Editing a nanobody against an HNH endonuclease motif protein

The target is an HNH endonuclease signature motif containing protein from Eubacteriales, or possibly one domain of it: MKKICPRCNRRLVSVSKKYCEVCEAKVNDRHKEYKKYRTDDKEQRFYSDPVWRCKRDKIKYLDNGYCLSCLDKHDIKSMDTVHHIVELKEDWNKRFDKDNLISLCESCHQVVHYKYKTIDKEQTQNELKAILRKFRDE

The binder is a nanobody, which starts as: ELQLVESGGGLVQAGGSLTVSCAASGFISSAILYHWSRQAPGKERELVATISNDGSIYYADTVKGRFTISRDNAKNTLYLQMNSLKPEDTAMYYCARIVRRRRLRVYWGQGTQVTVSG

A model of the two together, with the target as the first chain:
Amino acid sequence: MKKICPRCNRRLVSVSKKYCEVCEAKVNDRHKEYKKYRTDDKEQRFYSDPVWRCKRDKIKYLDNGYCLSCLDKHDIKSMDTVHHIVELKEDWNKRFDKDNLISLCESCHQVVHYKYKTIDKEQTQNELKAILRKFRDE
Amino acid sequence: ELQLVESGGGLVQAGGSLTVSCAASGFISSAILYHWSRQAPGKERELVATISNDGSIYYADTVKGRFTISRDNAKNTLYLQMNSLKPEDTAMYYCARIVRRRRLRVYWGQGTQVTVSG
Repeated sequence: MKKICPRCNRRLVSVSKKYCEVCEAKVNDRHKEYKKYRTDDKEQRFYSDPVWRCKRDKIKYLDNGYCLSCLDKHDIKSMDTVHHIVELKEDWNKRFDKDNLISLCESCHQVVHYKYKTIDKEQTQNELKAILRKFRDE
Repeated sequence: ELQLVESGGGLVQAGGSLTVSCAASGFISSAILYHWSRQAPGKERELVATISNDGSIYYADTVKGRFTISRDNAKNTLYLQMNSLKPEDTAMYYCARIVRRRRLRVYWGQGTQVTVSG
């Protein structure tokens, strides 16, 4: 038993289905795009929040404005950003953990993101955590 | 507060040798890293040599085999022995000390000039 798809009013579909295959694909595409917009908005609000700016400034203070990845290579260079080792979309609950936040120069930050994307995310995260232990612990 | 003062710079002929020193005074604490760098006019500061607190030593490729870093804990002094000097070694030489004291701290000296004529 078939019915006309209630979304497009063109294709026949089994009465057990909600939409035809074409309309189901379009609904799924909107769900993907909606999730992407929600994630971007959530992260944008986080980075604009004064609470984050306060935490970021505390991290800069702990690291004295230096790139810790450069210091681990014995080079003394200024930081440009505070990086989340476990990214916001991986674990939102770690967004304010000082043990998840590291000061990096832009060059090192780009290298870290390259490594995250290509093959070695967990290993890179473990390396960054080891750098924190070297320079921050009592 | 910890203060670092470099000395021993000067004019030297190419192929010659020179030792620069970095004396620490004031509040003395152990360091994670003892550091020499240099800056030539119009160039970025570059790493020359380091000693880690465990005694590990690093040299930049441009000076490896010619320069020797050392320290004397009793005198709180860091040294850089420079041999086979070249005109391109001409720079202001800076020492630094990286310490962990409640937080990360980096102390710099004011520099000593090394000029290699040639």

Residues are numbered sequentially along each chain, without an antibody scheme. The site on the target joins two stretches of helix and loop, Tyr61 to Ile76 and Arg133 to Asp137. The binder's CDR3 reaches across target Tyr61, Leu62, Tyr66 and Phe135, while CDR1, CDR2 and nearby framework gather mainly around target His74 and Ile76. Every structure and outcome here comes from prediction, and none has been measured. Each trial edits the best design so far, called the template.

Trial 1 makes the edit Val106Glu in CDR3, and the design is predicted to bind more tightly. Valine rests against target Tyr66 and Ile76, whereas glutamate forms a hydrogen bond with Tyr66. A tyrosine hydroxyl is a good partner for a carboxylate, which may explain the gain, although contacts around target His74 and Ile76 also rearrange. Glu106 enters the template.

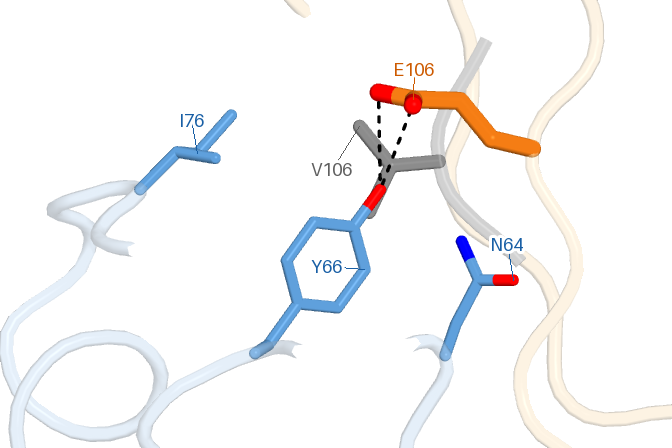
Val106Glu, with the old side chain in gray, the new one in orange, and target Asn64, Tyr66 and Ile76 in blue. The close-ups each come from a single predicted structure, whose polar contacts are dashed; the discussion ignores those that don't recur across predictions.

Trial 2 tries Leu104Tyr in CDR3, and computed binding goes down sharply. Leucine sits against target Asp63 and Phe135 while its backbone hydrogen bonds to that of target Leu62. With tyrosine, the binder cannot be placed reliably, so there are no new contacts to read. The larger ring may not fit. Leu104 stays.

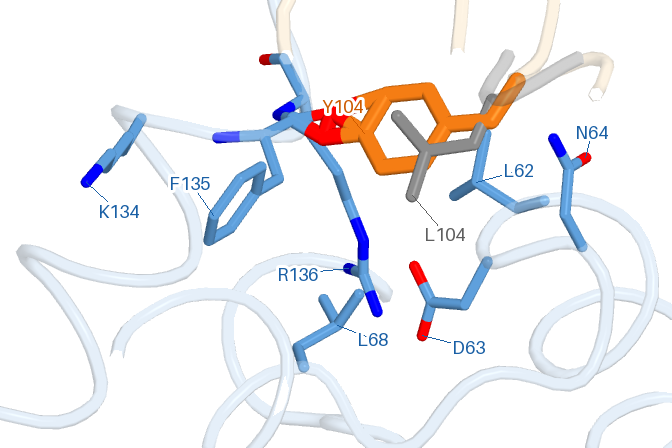
Leu104Tyr among target residues including Leu62, Asp63 and Phe135.

In trial 3, Ser52Leu in CDR2 is expected to hurt. Both side chains touch target His74, but the surroundings shift: binder Leu33 leaves target His74 and Ile76 for Leu71, and binder Leu47 also loses Ile76. The added bulk seems to unsettle its neighbors, and a new salt bridge from binder Asp54 to target Lys134 does not compensate. The edit is dropped.

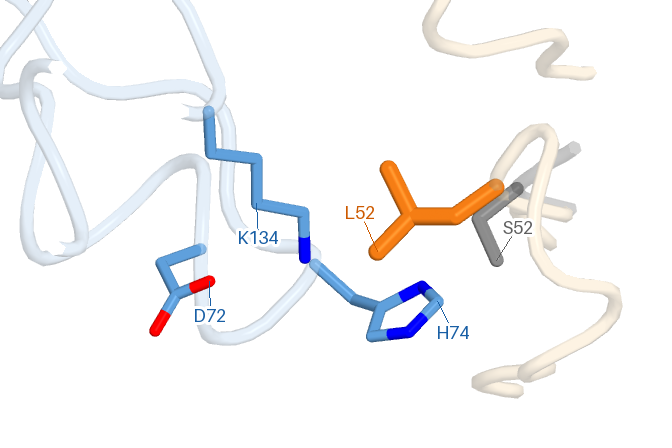
Ser52Leu beside target Asp72, His74 and Lys134.

Trial 4 combines Ser56Asn and Ile57Thr in CDR2, and the pair is predicted to bind better. Asparagine lies against target His74 as serine does, and position 57 has no lasting target contact with either side chain. Elsewhere, binder Tyr58 gains a hydrogen bond to target Asp75, and binder Arg100 gains contact with target Asp137. The benefit may therefore be indirect, and neither edit can be credited alone. Both join Glu106 in the template.

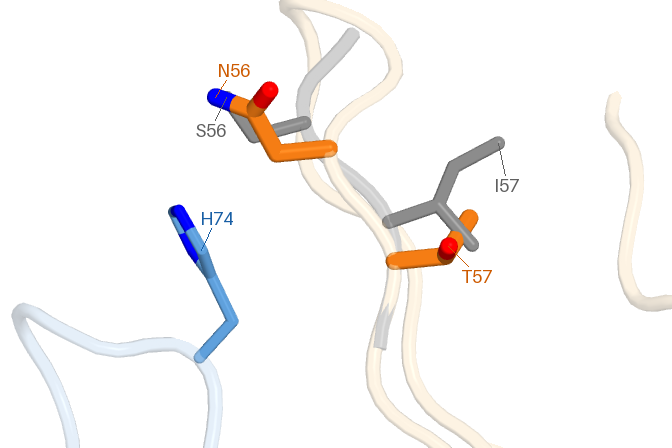
Ser56Asn and Ile57Thr with target His74.

Trial 5 reverses a CDR3 charge with Arg100Glu, and the predicted effect is negative. Arginine hydrogen bonds to the backbone of target Lys134 and lies along Phe135 and Asp137. Glutamate keeps only the Asp137 contact, bringing negative charges together. Repulsion and the loss of a hydrogen bond donor probably both contribute. The template keeps Arg100.

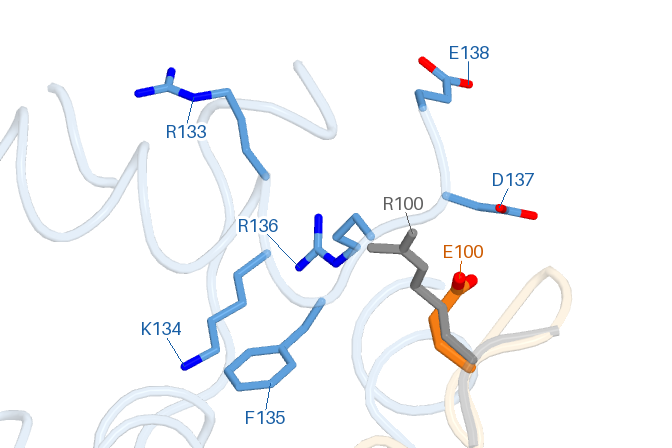
Arg100Glu and the target stretch from Arg133 to Glu138.

Trial 6 applies Ser52Leu to the updated template, and the variant is predicted to bind much more weakly. Serine here only grazes target His74, and leucine makes fuller contact. However, binder Thr50 loses target Ile76, and the Tyr58 and Arg100 contacts gained in trial 4 disappear. Closer packing at one residue apparently costs more across the rest of the interface. Ser52 is retained.

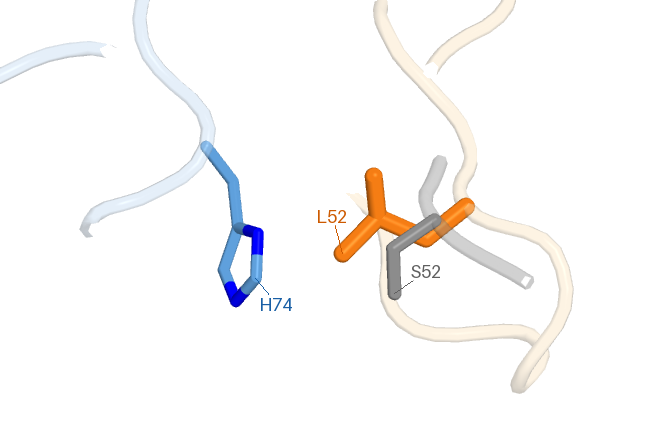
Ser52Leu next to target His74.

Trial 7 tests Glu106Phe, which is expected to hurt greatly. Phenylalanine's side chain cannot replace the hydrogen bond to target Tyr66, and the modelled complex is too uncertain to interpret. Taken with trial 1, this suggests that a polar partner for Tyr66 suits the position better than a hydrophobic group, small or large. Glu106 remains.

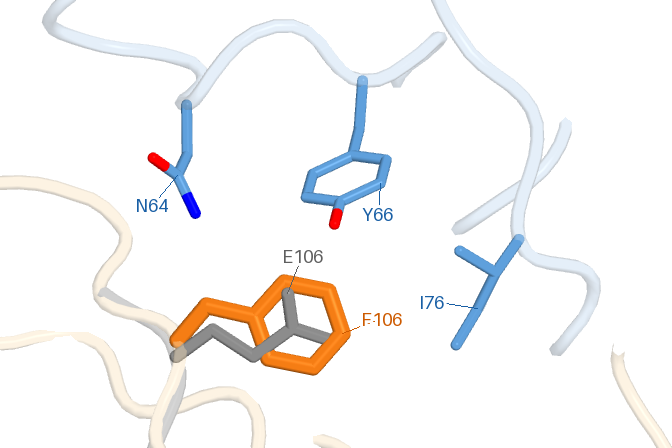
Glu106Phe with target Asn64, Tyr66 and Ile76.

Trial 8 pairs Ile32Leu in CDR1 with Ser52Leu, and computed binding falls steeply. Position 32 still touches target Phe135, and Leu52 meets target His74, but binder Leu33 loses His74 and Ile76, and binder Thr50 loses Ile76. Since Ser52Leu alone carries a large predicted penalty on this template, we learn little about Ile32Leu. Neither edit is kept.

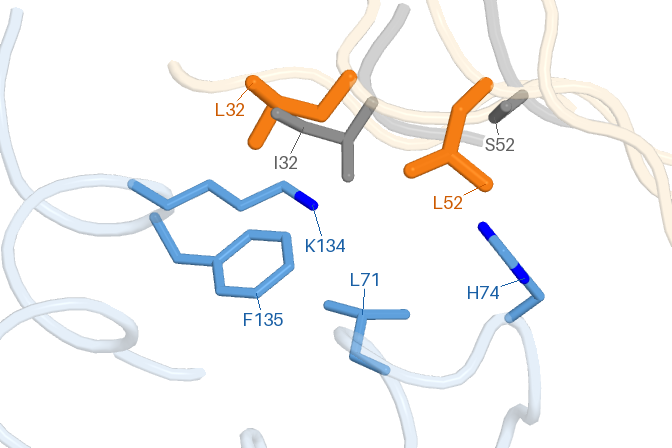
Ile32Leu and Ser52Leu with target Leu71, His74, Lys134 and Phe135.

Trial 9 makes Ile32Tyr, and the design is predicted to bind far worse. Isoleucine touches just Phe135 on the target. Tyrosine also reaches Leu71, His74 and Lys134, with hydrogen bonds to Lys134 and the Leu71 backbone. Other contacts appear, including a salt bridge from binder Arg100 to target Glu138, while binder Tyr58 loses target His74. These changes, mostly gains, do not explain the outcome, though crowding by the ring is possible. Ile32 stays.

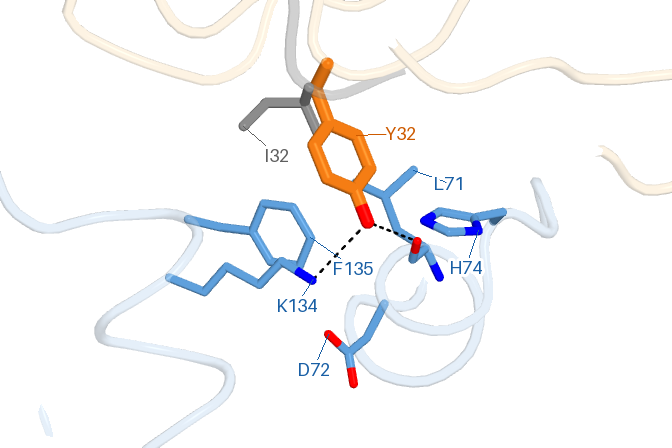
Ile32Tyr amid target Leu71, Asp72, His74, Lys134 and Phe135.

In trial 10, Ser52Leu comes with Tyr58Trp, both in CDR2, and the predicted effect is negative. Both new side chains touch target His74, but tryptophan lacks tyrosine's hydroxyl and loses the hydrogen bond and packing with target Asp75. Binder Leu33 again leaves target His74 and Ile76. The setback is smaller than with Ser52Leu alone in trial 6, so we cannot conclude that tryptophan is itself harmful. The template is unchanged.

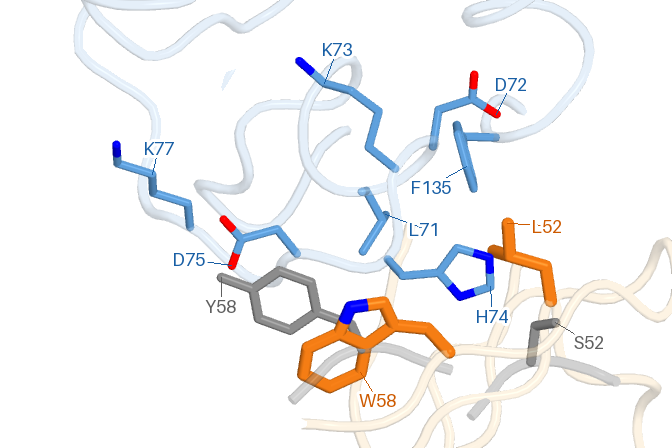
Ser52Leu and Tyr58Trp near target residues including Leu71, His74 and Asp75.

Trial 11 introduces Arg100Trp, and computed binding goes down a long way. Tryptophan lies against target Phe135, Arg136 and Asp137, and hydrogen bonds to the backbone of Asp137 instead of Lys134. Over in CDR2, Thr50 loses target Ile76 and Asn56 loses target His74. Perhaps the rigid ring shifts the binder where flexible arginine can adapt. As tryptophan is neutral, avoiding a negative charge is evidently not enough here. Arg100 is kept.

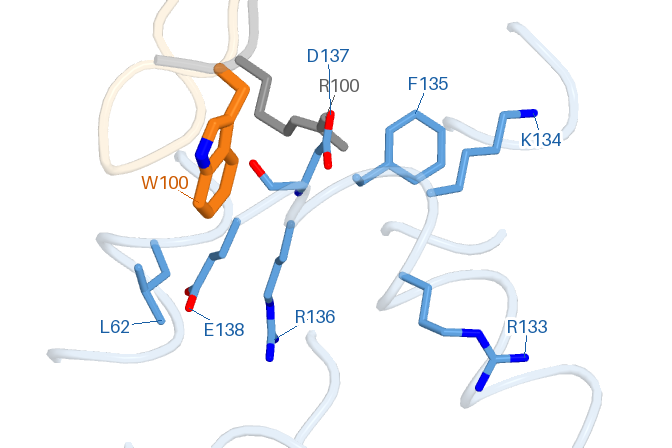
Arg100Trp with target Leu62 and Arg133 through Glu138.

Trial 12 joins Asn56His in CDR2 to Arg103Val in CDR3, and the variant is predicted to bind much more weakly. Histidine preserves the contact with target His74. Valine still touches target Tyr61 and Leu62, but gives up arginine's hydrogen bonds to Asn64 and to the side chain and backbone of Tyr61. That loss is a plausible cause, though this trial cannot separate the edits. Both are discarded.

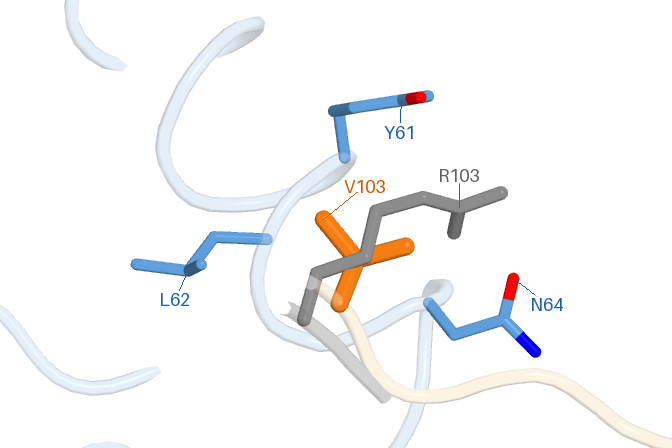
Arg103Val beside target Tyr61, Leu62 and Asn64.

Trial 13 makes Arg103Leu alone, and the predicted effect is strongly negative. Like valine, leucine keeps the packing against target Tyr61 and Leu62 without the hydrogen bonds. Next door, binder Leu104 loses its backbone bond to target Leu62 and its contact with Phe135. We can infer that arginine's polar tip matters, perhaps partly by holding this segment of CDR3 in place. The template retains Arg103.

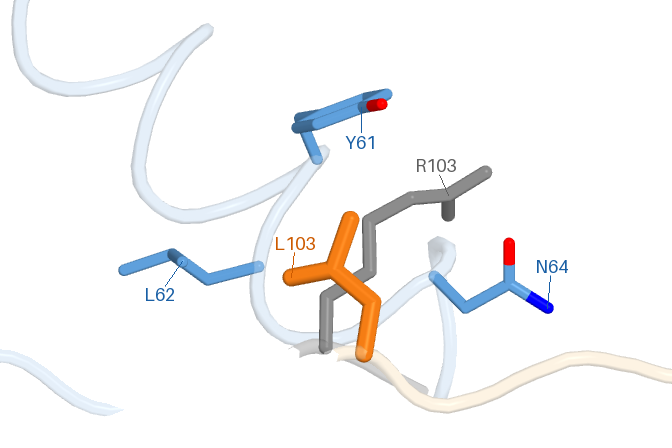
Arg103Leu beside target Tyr61, Leu62 and Asn64.

In trial 14, Leu104Asn is expected to hurt badly. Asparagine is close to leucine in shape but polar, so it is presumably a poor partner for target Phe135. No dependable arrangement of the complex emerges to check this. Together with trial 2, the result suggests that both size and hydrophobicity count at position 104. The edit is not adopted.

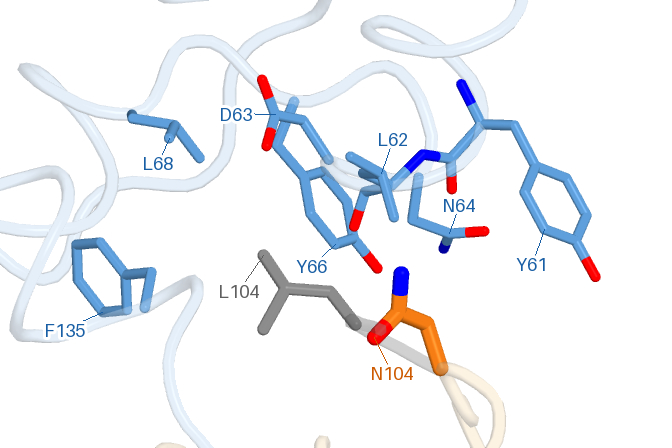
Leu104Asn, overlaid on the earlier design's pose, with target residues including Leu62, Asp63 and Phe135.

Trial 15 tries Ile32Trp, and the design is predicted to bind far worse. Tryptophan spreads beyond target Phe135 to Leu71, Asp72, His74 and Lys134, and hydrogen bonds to the Leu71 backbone. Meanwhile, binder Tyr58 loses target His74 and its hydrogen bond to Asp75, and binder Thr50 loses Ile76. Both aromatics tried at position 32 reach His74 as Tyr58 leaves it, suggesting that a large ring here interferes with CDR2. Ile32 remains.

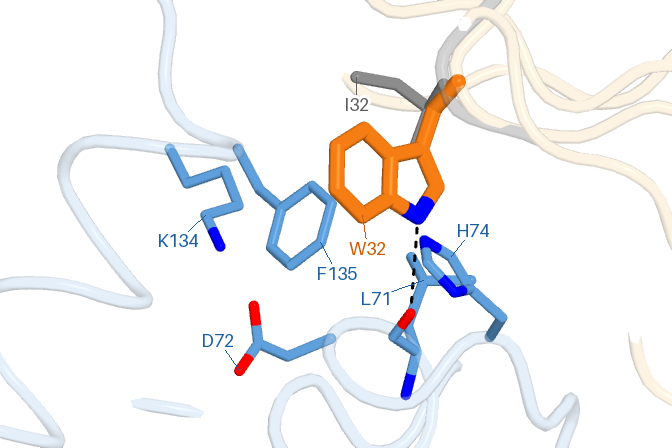
Ile32Trp amid target Leu71, Asp72, His74, Lys134 and Phe135.

The best design overall is the template from trial 4, which carries Ser56Asn, Ile57Thr and Val106Glu and is predicted to bind much more tightly than the starting nanobody: ELQLVESGGGLVQAGGSLTVSCAASGFISSAILYHWSRQAPGKERELVATISNDGNTYYADTVKGRFTISRDNAKNTLYLQMNSLKPEDTAMYYCARIVRRRRLREYWGQGTQVTVSG

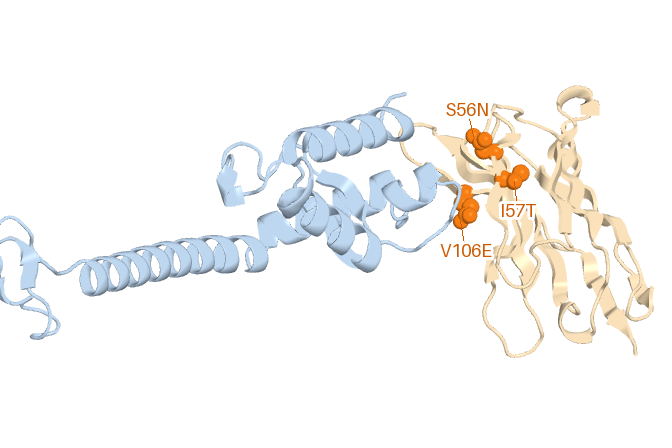
The whole final complex, with the target in pale blue, the binder in pale orange, and side chains that differ from the start as orange spheres.

Against this target, the predictions favor a CDR3 that surrounds a hydrophobic residue with well matched polar ones. Binder Leu104 supplies a medium-sized aliphatic side chain for target Phe135 and a backbone bond to Leu62. Around it, Arg103 hydrogen bonds to target Tyr61 and Asn64, Glu106 to target Tyr66, and Arg100 to the backbone of target Lys134. They also favor leaving the target's His74 to Ile76 loop cradled by binder Leu33, His35, Leu47, Thr50, Tyr58 and Ile98, with Asn56 and Thr57 taken as a pair, a small serine at 52 and a compact isoleucine at 32.

The predictions argue against large aromatics at binder positions 32, 100, 104 and 106, leucine at 52, glutamate at 100, asparagine at 104, and purely hydrophobic side chains at 103. More contact at the edited residue does not ensure better computed binding, so judge each edit by what happens across the whole interface.